# Tuning a nanobody against a bacterial XRE regulator

The target is a bacterial DNA-binding transcriptional regulator of the XRE family.

Target sequence: MPTENKSNGSGRRAKASAGGSEAIYNRIAVLRAERGVSRRALAEALGVHYQTVGYLERGEYSPSLHLAMRIARYFEVPVEVVFSTEPFPRIGQ

Starting nanobody, numbered sequentially along the chain: QLQLVESGGGLVQAGGSMRLSCAASRNIRGFLMGWHRQAPGKQRELVAKIVGSRPDYADSVKGRFTISRDNTKNTVYLQMNSLKVEDTAVYYCAARNLDTSEEYWGQGTQVTVSS

Modelled complex:
């Protein structure tokens, strides 16, 4: 309910749909789109099934630390730019 | 290493119900869990899968079958209702580690639906 009302568009792309207390936010979809990379191309680069990228972007599971660090390395940013236990600030602020 | 053991198969009359269980040897968090089936002379096909709490089903079983998981028991279930003769198959539990893509399979359990 709250997510539908307060989220009209960009900025809050980390989806907390994983359920339970271990949910994490992520900006994988945003970072991937900025670089023009398909889900398949990202999966290929990471050595995972392309479905894993979809599940990660939707927050349907939390990756291992090792995978999270490899994702950050791929995007050339620190891991905390990609994943957080707290919501990400909106872009442009 | 993940071991999967199916149980609950057997003979059931058309229109009946049956529940399959898949016991995993360890924690199934971080796995895509699923049920596949293979009827005689046919290719193995996905029946249902679940990631977290989100299930997905083959069209042929939607509305009749329900997949669920109990992470505290490391067990995945397939509730099969309104069974048809064409549901007769060996049913396999499968798991894919989402981080590594490693796949694991059970030995299968026979489901036979008689008319």

Every structure and binding outcome here is a computational prediction, not a laboratory measurement.

## 1. D99->E

Problem: The binder's D99, in CDR3, hydrogen-bonds to target Y61 and S64 and rests against P63, S64 and L67. What does lengthening it with D99->E do?

Solution: Predicted affinity increases, and this mutant becomes the baseline. E99 keeps the hydrogen bonds and the L67 contact, while the binder shifts and loosens its hold on target H49. The longer side chain may reach its polar partners more comfortably.

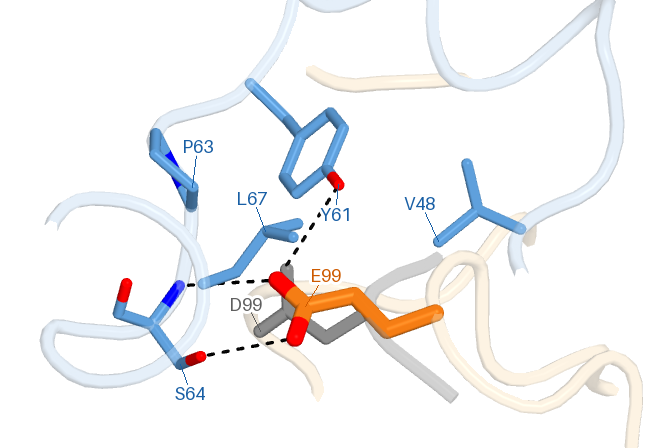
D99->E, with the old side chain gray, the new one orange, and target V48, Y61, P63, S64 and L67 blue. Dashes in these pictures mark polar contacts in a single prediction; the text goes by what most predictions agree on, which may be fewer bonds.

## 2. S53->E

Problem: Binder S53, in CDR2, only grazes target A16. Does adding a charge with S53->E matter?

Solution: Predicted binding is about the same, so the baseline stays. E53 brushes target S17 in a shifted pose, probably too peripheral to contribute.

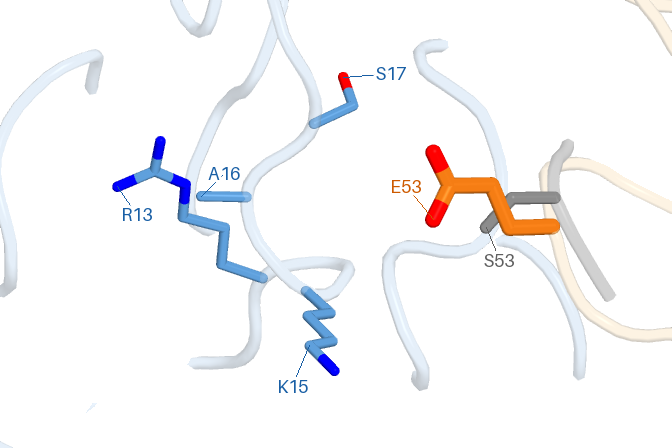
S53->E near target R13, K15, A16 and S17.

## 3. R54->K and S101->K

Problem: Binder R54, in CDR2, forms a salt bridge with target E60 near the like-charged R58, while binder S101, in CDR3, skims target H49. How do R54->K and S101->K fare together?

Solution: The pair is computed to be neutral and is dropped. K54 keeps both charged neighbors, and K101 lies against target V48 and H49 as the binder moves. The added contact brings no evident net gain.

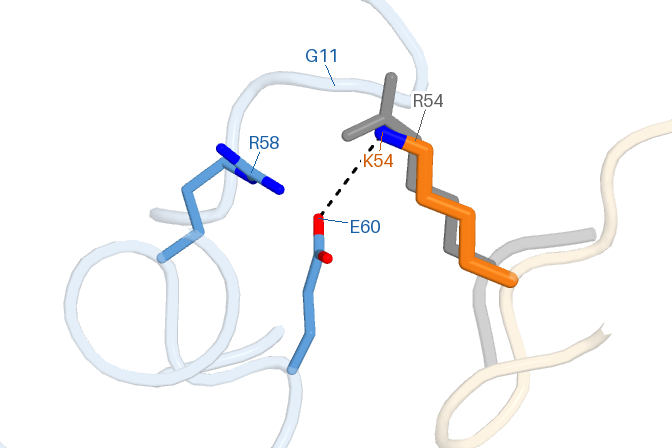
R54->K with target G11, R58 and E60.

## 4. S53->T

Problem: Binder S53 has only its glancing contact with target A16. What comes of the extra methyl group in S53->T?

Solution: Little changes in silico, and serine stays. T53 makes faint contact with target K15 and A16, again suggesting an edge position.

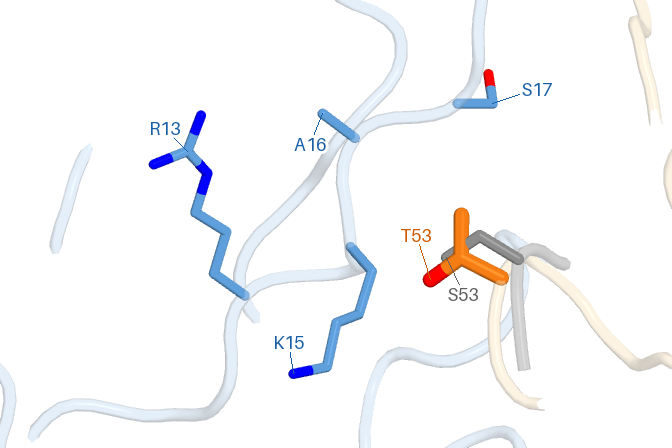
S53->T near target R13, K15, A16 and S17.

## 5. V51->F

Problem: Binder V51, in CDR2, sits against target Y55 and E60. What happens when V51->F puts an aromatic ring there?

Solution: The mutation is predicted to impair binding and is discarded. F51 meets target Y55 and Y61, and CDR3 gains contacts as the binder repositions. The bulky ring may force a poorer overall fit despite those additions.

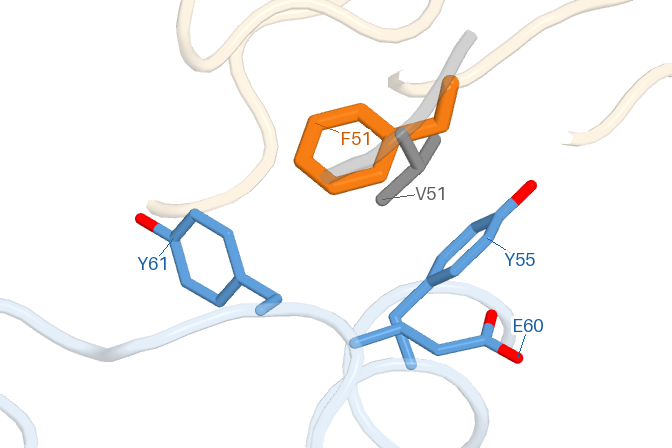
V51->F with target Y55, E60 and Y61.

## 6. E99->L

Problem: Binder E99 hydrogen-bonds to target Y61 and S64 and touches L67. How does the hydrophobic swap E99->L compare?

Solution: Predicted affinity decreases sharply, so E99 stays. The mutant has no reliable modelled placement. Leucine's side chain cannot accept hydrogen bonds, which probably costs the binder an anchor.

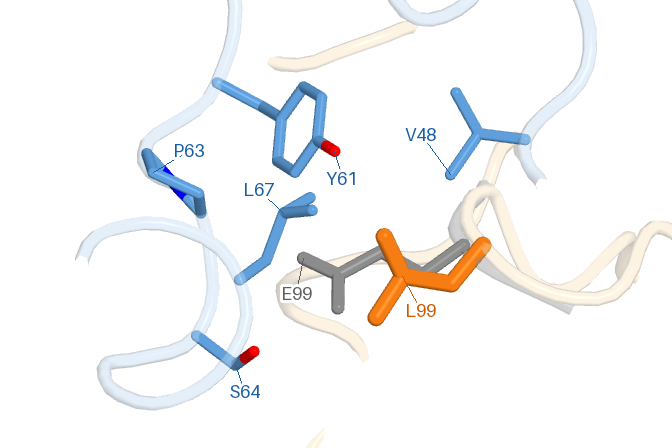
E99->L laid onto the baseline pose, with target Y61, S64 and L67.

## 7. S101->T and E102->D

Problem: In the binder's CDR3, S101 skims target H49 and E102 has no lasting target contact. What is the effect of S101->T with E102->D?

Solution: This mutant outperforms the baseline in silico and replaces it. T101 settles against target V48, while D102 stays unengaged. In the adjusted pose, binder R96 regains target H49, and E99 nestles against target Y61 and S64. Threonine's methyl group may help seat the loop, but neither mutation is tested alone.

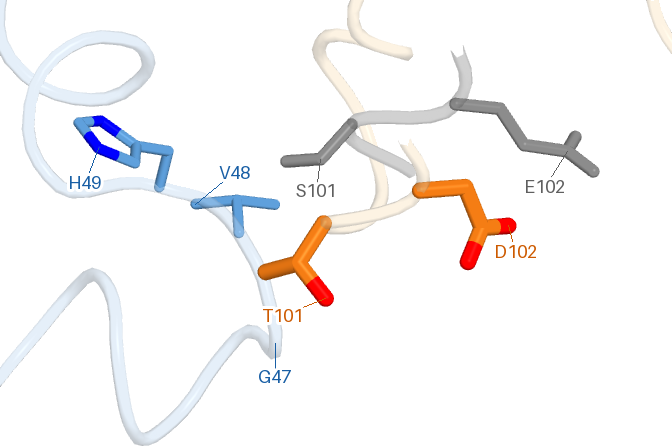
S101->T and E102->D with target G47, V48 and H49.

## 8. V51->F and T101->S

Problem: Binder V51 now rests on target Y55, and binder T101 on target V48. What follows from combining V51->F with T101->S?

Solution: The pair is predicted to destabilize the complex greatly and is not kept. F51 contacts target Y55, E60 and Y61, while S101 trades the V48 contact for a hydrogen bond to the target's H49 backbone. Added bulk and a lost methyl group may both contribute.

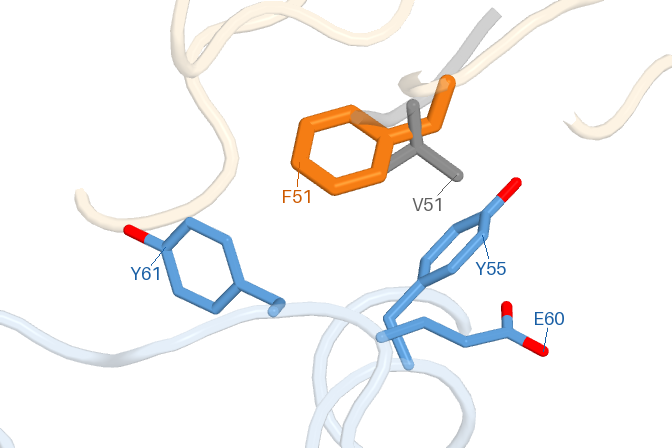
V51->F beside target Y55, E60 and Y61.

## 9. N97->E

Problem: Binder N97 lies in CDR3 without consistently touching the target. Does N97->E make a difference?

Solution: It is computed to be favorable and joins the baseline. The pose shifts, but E97 finds no steady partner either, so the contacts do not explain the gain.

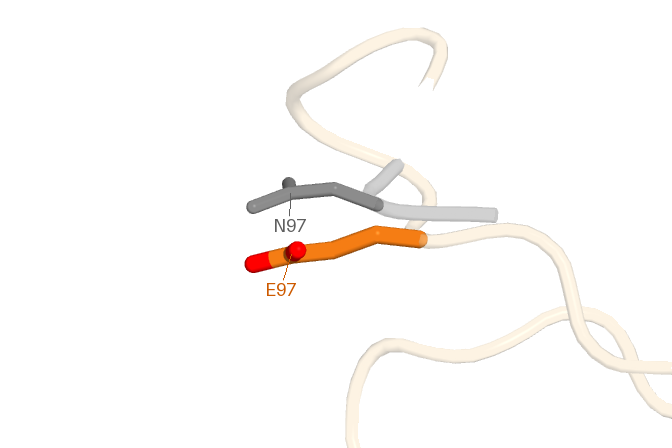
N97->E, with no target residue close enough to draw.

## 10. S53->R and T100->L

Problem: Binder S53 now grazes target K15, and binder T100, in CDR3, lightly brushes target G47, V48 and H49. What do the larger side chains of S53->R and T100->L bring?

Solution: The mutant underperforms by a wide margin in silico, leaving the baseline unchanged. The binder moves, R53 has no stable contact, and L100 remains marginal. Repulsion from target K15 or an altered CDR3 shape is conceivable, but the two effects cannot be separated.

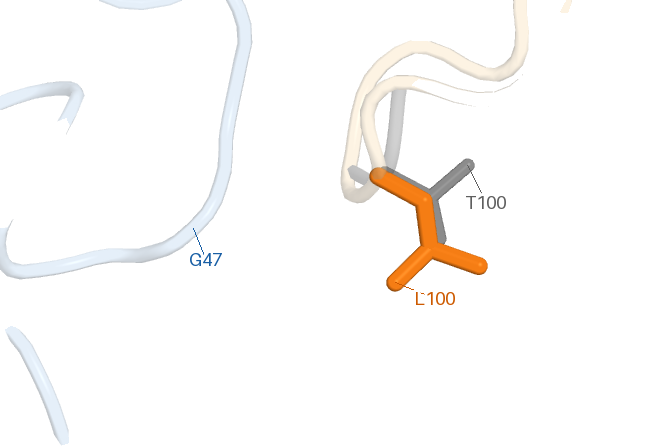
T100->L beside target G47.

## 11. R29->Q and E99->L

Problem: Binder R29, in CDR1, leans on target A18, while binder E99 hydrogen-bonds to target Y61 and S64. How does the complex respond to R29->Q with E99->L?

Solution: Predicted binding is severely impaired, and both mutations are dropped. No trustworthy pose emerges. E99->L alone behaves similarly in mutant 6 and could account for this, leaving the role of R29->Q unknown.

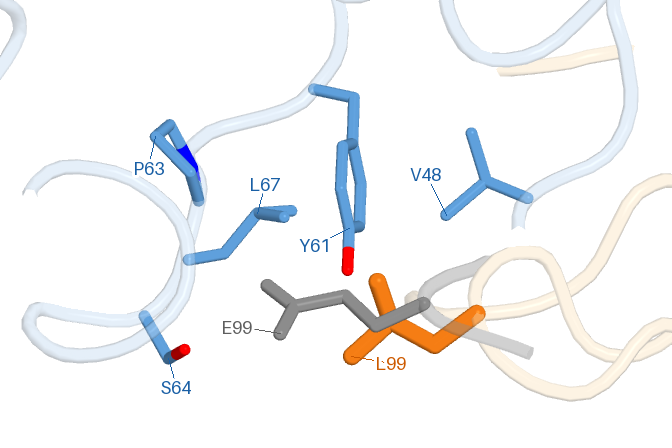
E99->L with target Y61, P63, S64 and L67.

## 12. E99->D

Problem: Binder E99 touches target Y61 and L67 and hydrogen-bonds to Y61 and S64, including the S64 backbone. With its neighbors changed, what does reverting through E99->D do?

Solution: Predicted affinity decreases, so glutamate remains. D99 keeps most of these interactions but lacks the backbone bond. Aspartate does make that bond in the starting design, so glutamate's advantage probably lies more broadly in reach and geometry.

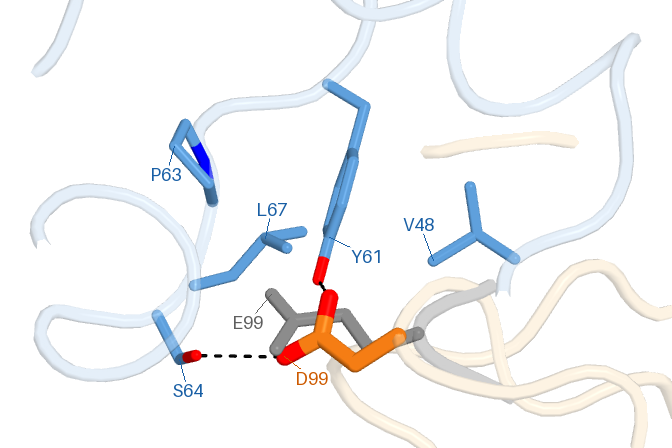
E99->D with target Y61, P63, S64 and L67.

## 13. T101->N

Problem: Binder T101 lies against target V48. Where does the amide of T101->N leave the design?

Solution: The change is computed to be strongly unfavorable and is set aside. N101 gives up V48 and only skims target H49, which binder R96 also loses as the pose shifts. The polar amide seems a poor substitute for threonine's methyl group beside a valine.

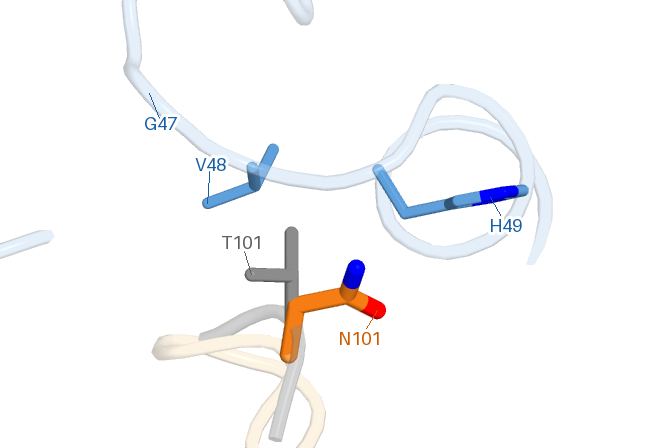
T101->N with target G47, V48 and H49.

## 14. L98->Y

Problem: Binder L98, in CDR3, tucks against target Y55 and Y61, and its backbone hydrogen-bonds to target T52. How does L98->Y fare among these rings?

Solution: It is predicted to destabilize the complex substantially, so leucine stays. Y98 has the same partners, so the contacts alone do not explain the loss. Its larger, stiffer ring may fit less well.

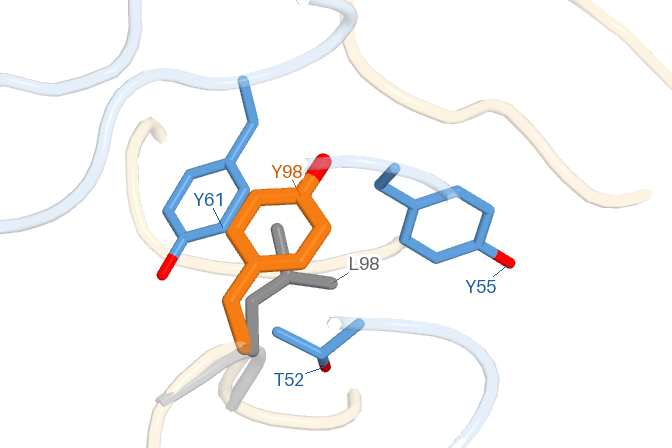
L98->Y with target T52, Y55 and Y61, the old binder laid onto the new pose.

## 15. L98->R

Problem: Binder L98 offers target Y55 and Y61 a nonpolar surface. What if L98->R places a positive charge there?

Solution: Predicted affinity falls steeply, and the baseline holds. The mutant cannot be positioned with confidence. Taken with the tyrosine result, this suggests a site suited to a compact hydrophobic side chain.

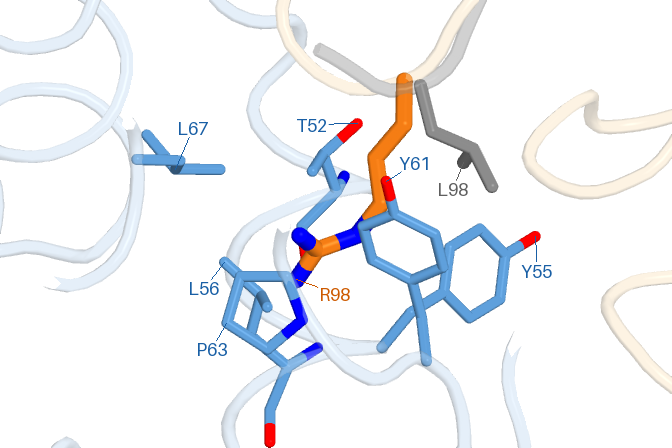
L98->R laid onto the baseline pose, with target T52, Y55, L56 and Y61.

## 16. L32->I

Problem: Binder L32, in CDR1, contacts target Y55. Does moving its branch point with L32->I matter?

Solution: The mutant underperforms in silico, and L32 is retained. I32 still touches Y55, so no lost partner explains the result. Branching nearer the backbone may match the ring less closely.

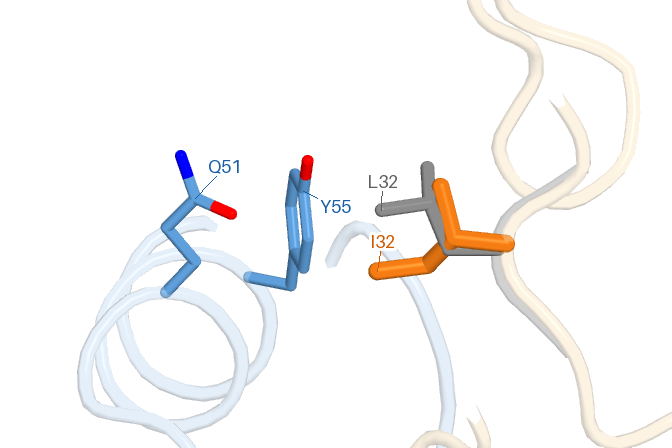
L32->I with target Q51 and Y55.

## What this target wants

The best design is mutant 9, carrying N97->E, D99->E, S101->T and E102->D. It far outperforms the starting nanobody in silico, though its modelled interface is only moderately confident.

Final sequence: QLQLVESGGGLVQAGGSMRLSCAASRNIRGFLMGWHRQAPGKQRELVAKIVGSRPDYADSVKGRFTISRDNTKNTVYLQMNSLKVEDTAVYYCAARELETTDEYWGQGTQVTVSS

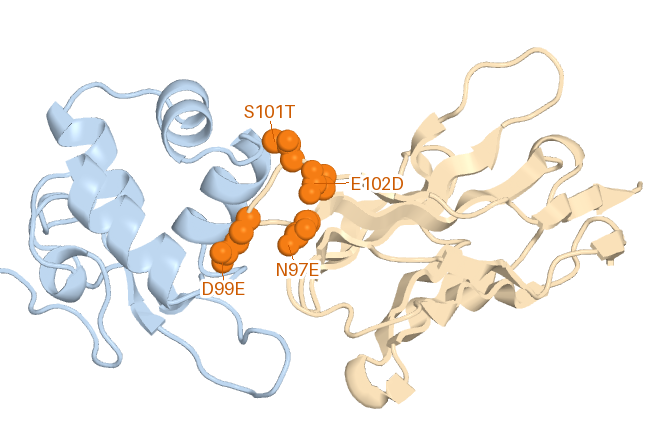
The final complex, with the target pale blue, the binder pale orange, and side chains that differ from the start as orange spheres.

The predictions favor compact hydrophobic side chains around the target's tyrosines: binder L32, V51 and L98 against Y55, with L98 also reaching Y61. Beside them, they favor glutamate at binder position 99 for hydrogen bonds to target Y61 and S64, and threonine at 101 against target V48. Glutamate at 97 is also preferred, for unclear reasons.

Binder arginines complete the modelled interface, though none is mutated alone: R29 meets target A18, R54 pairs with target E60, and R96 engages target H49 and Q51. Binder position 53 tolerates glutamate or threonine without benefit.

The predictions argue against aromatic bulk at binder positions 51 and 98, arginine at 98, leucine or the shorter aspartate at 99, asparagine at 101 and isoleucine at 32. On this surface, side-chain fit appears to matter more than adding contacts.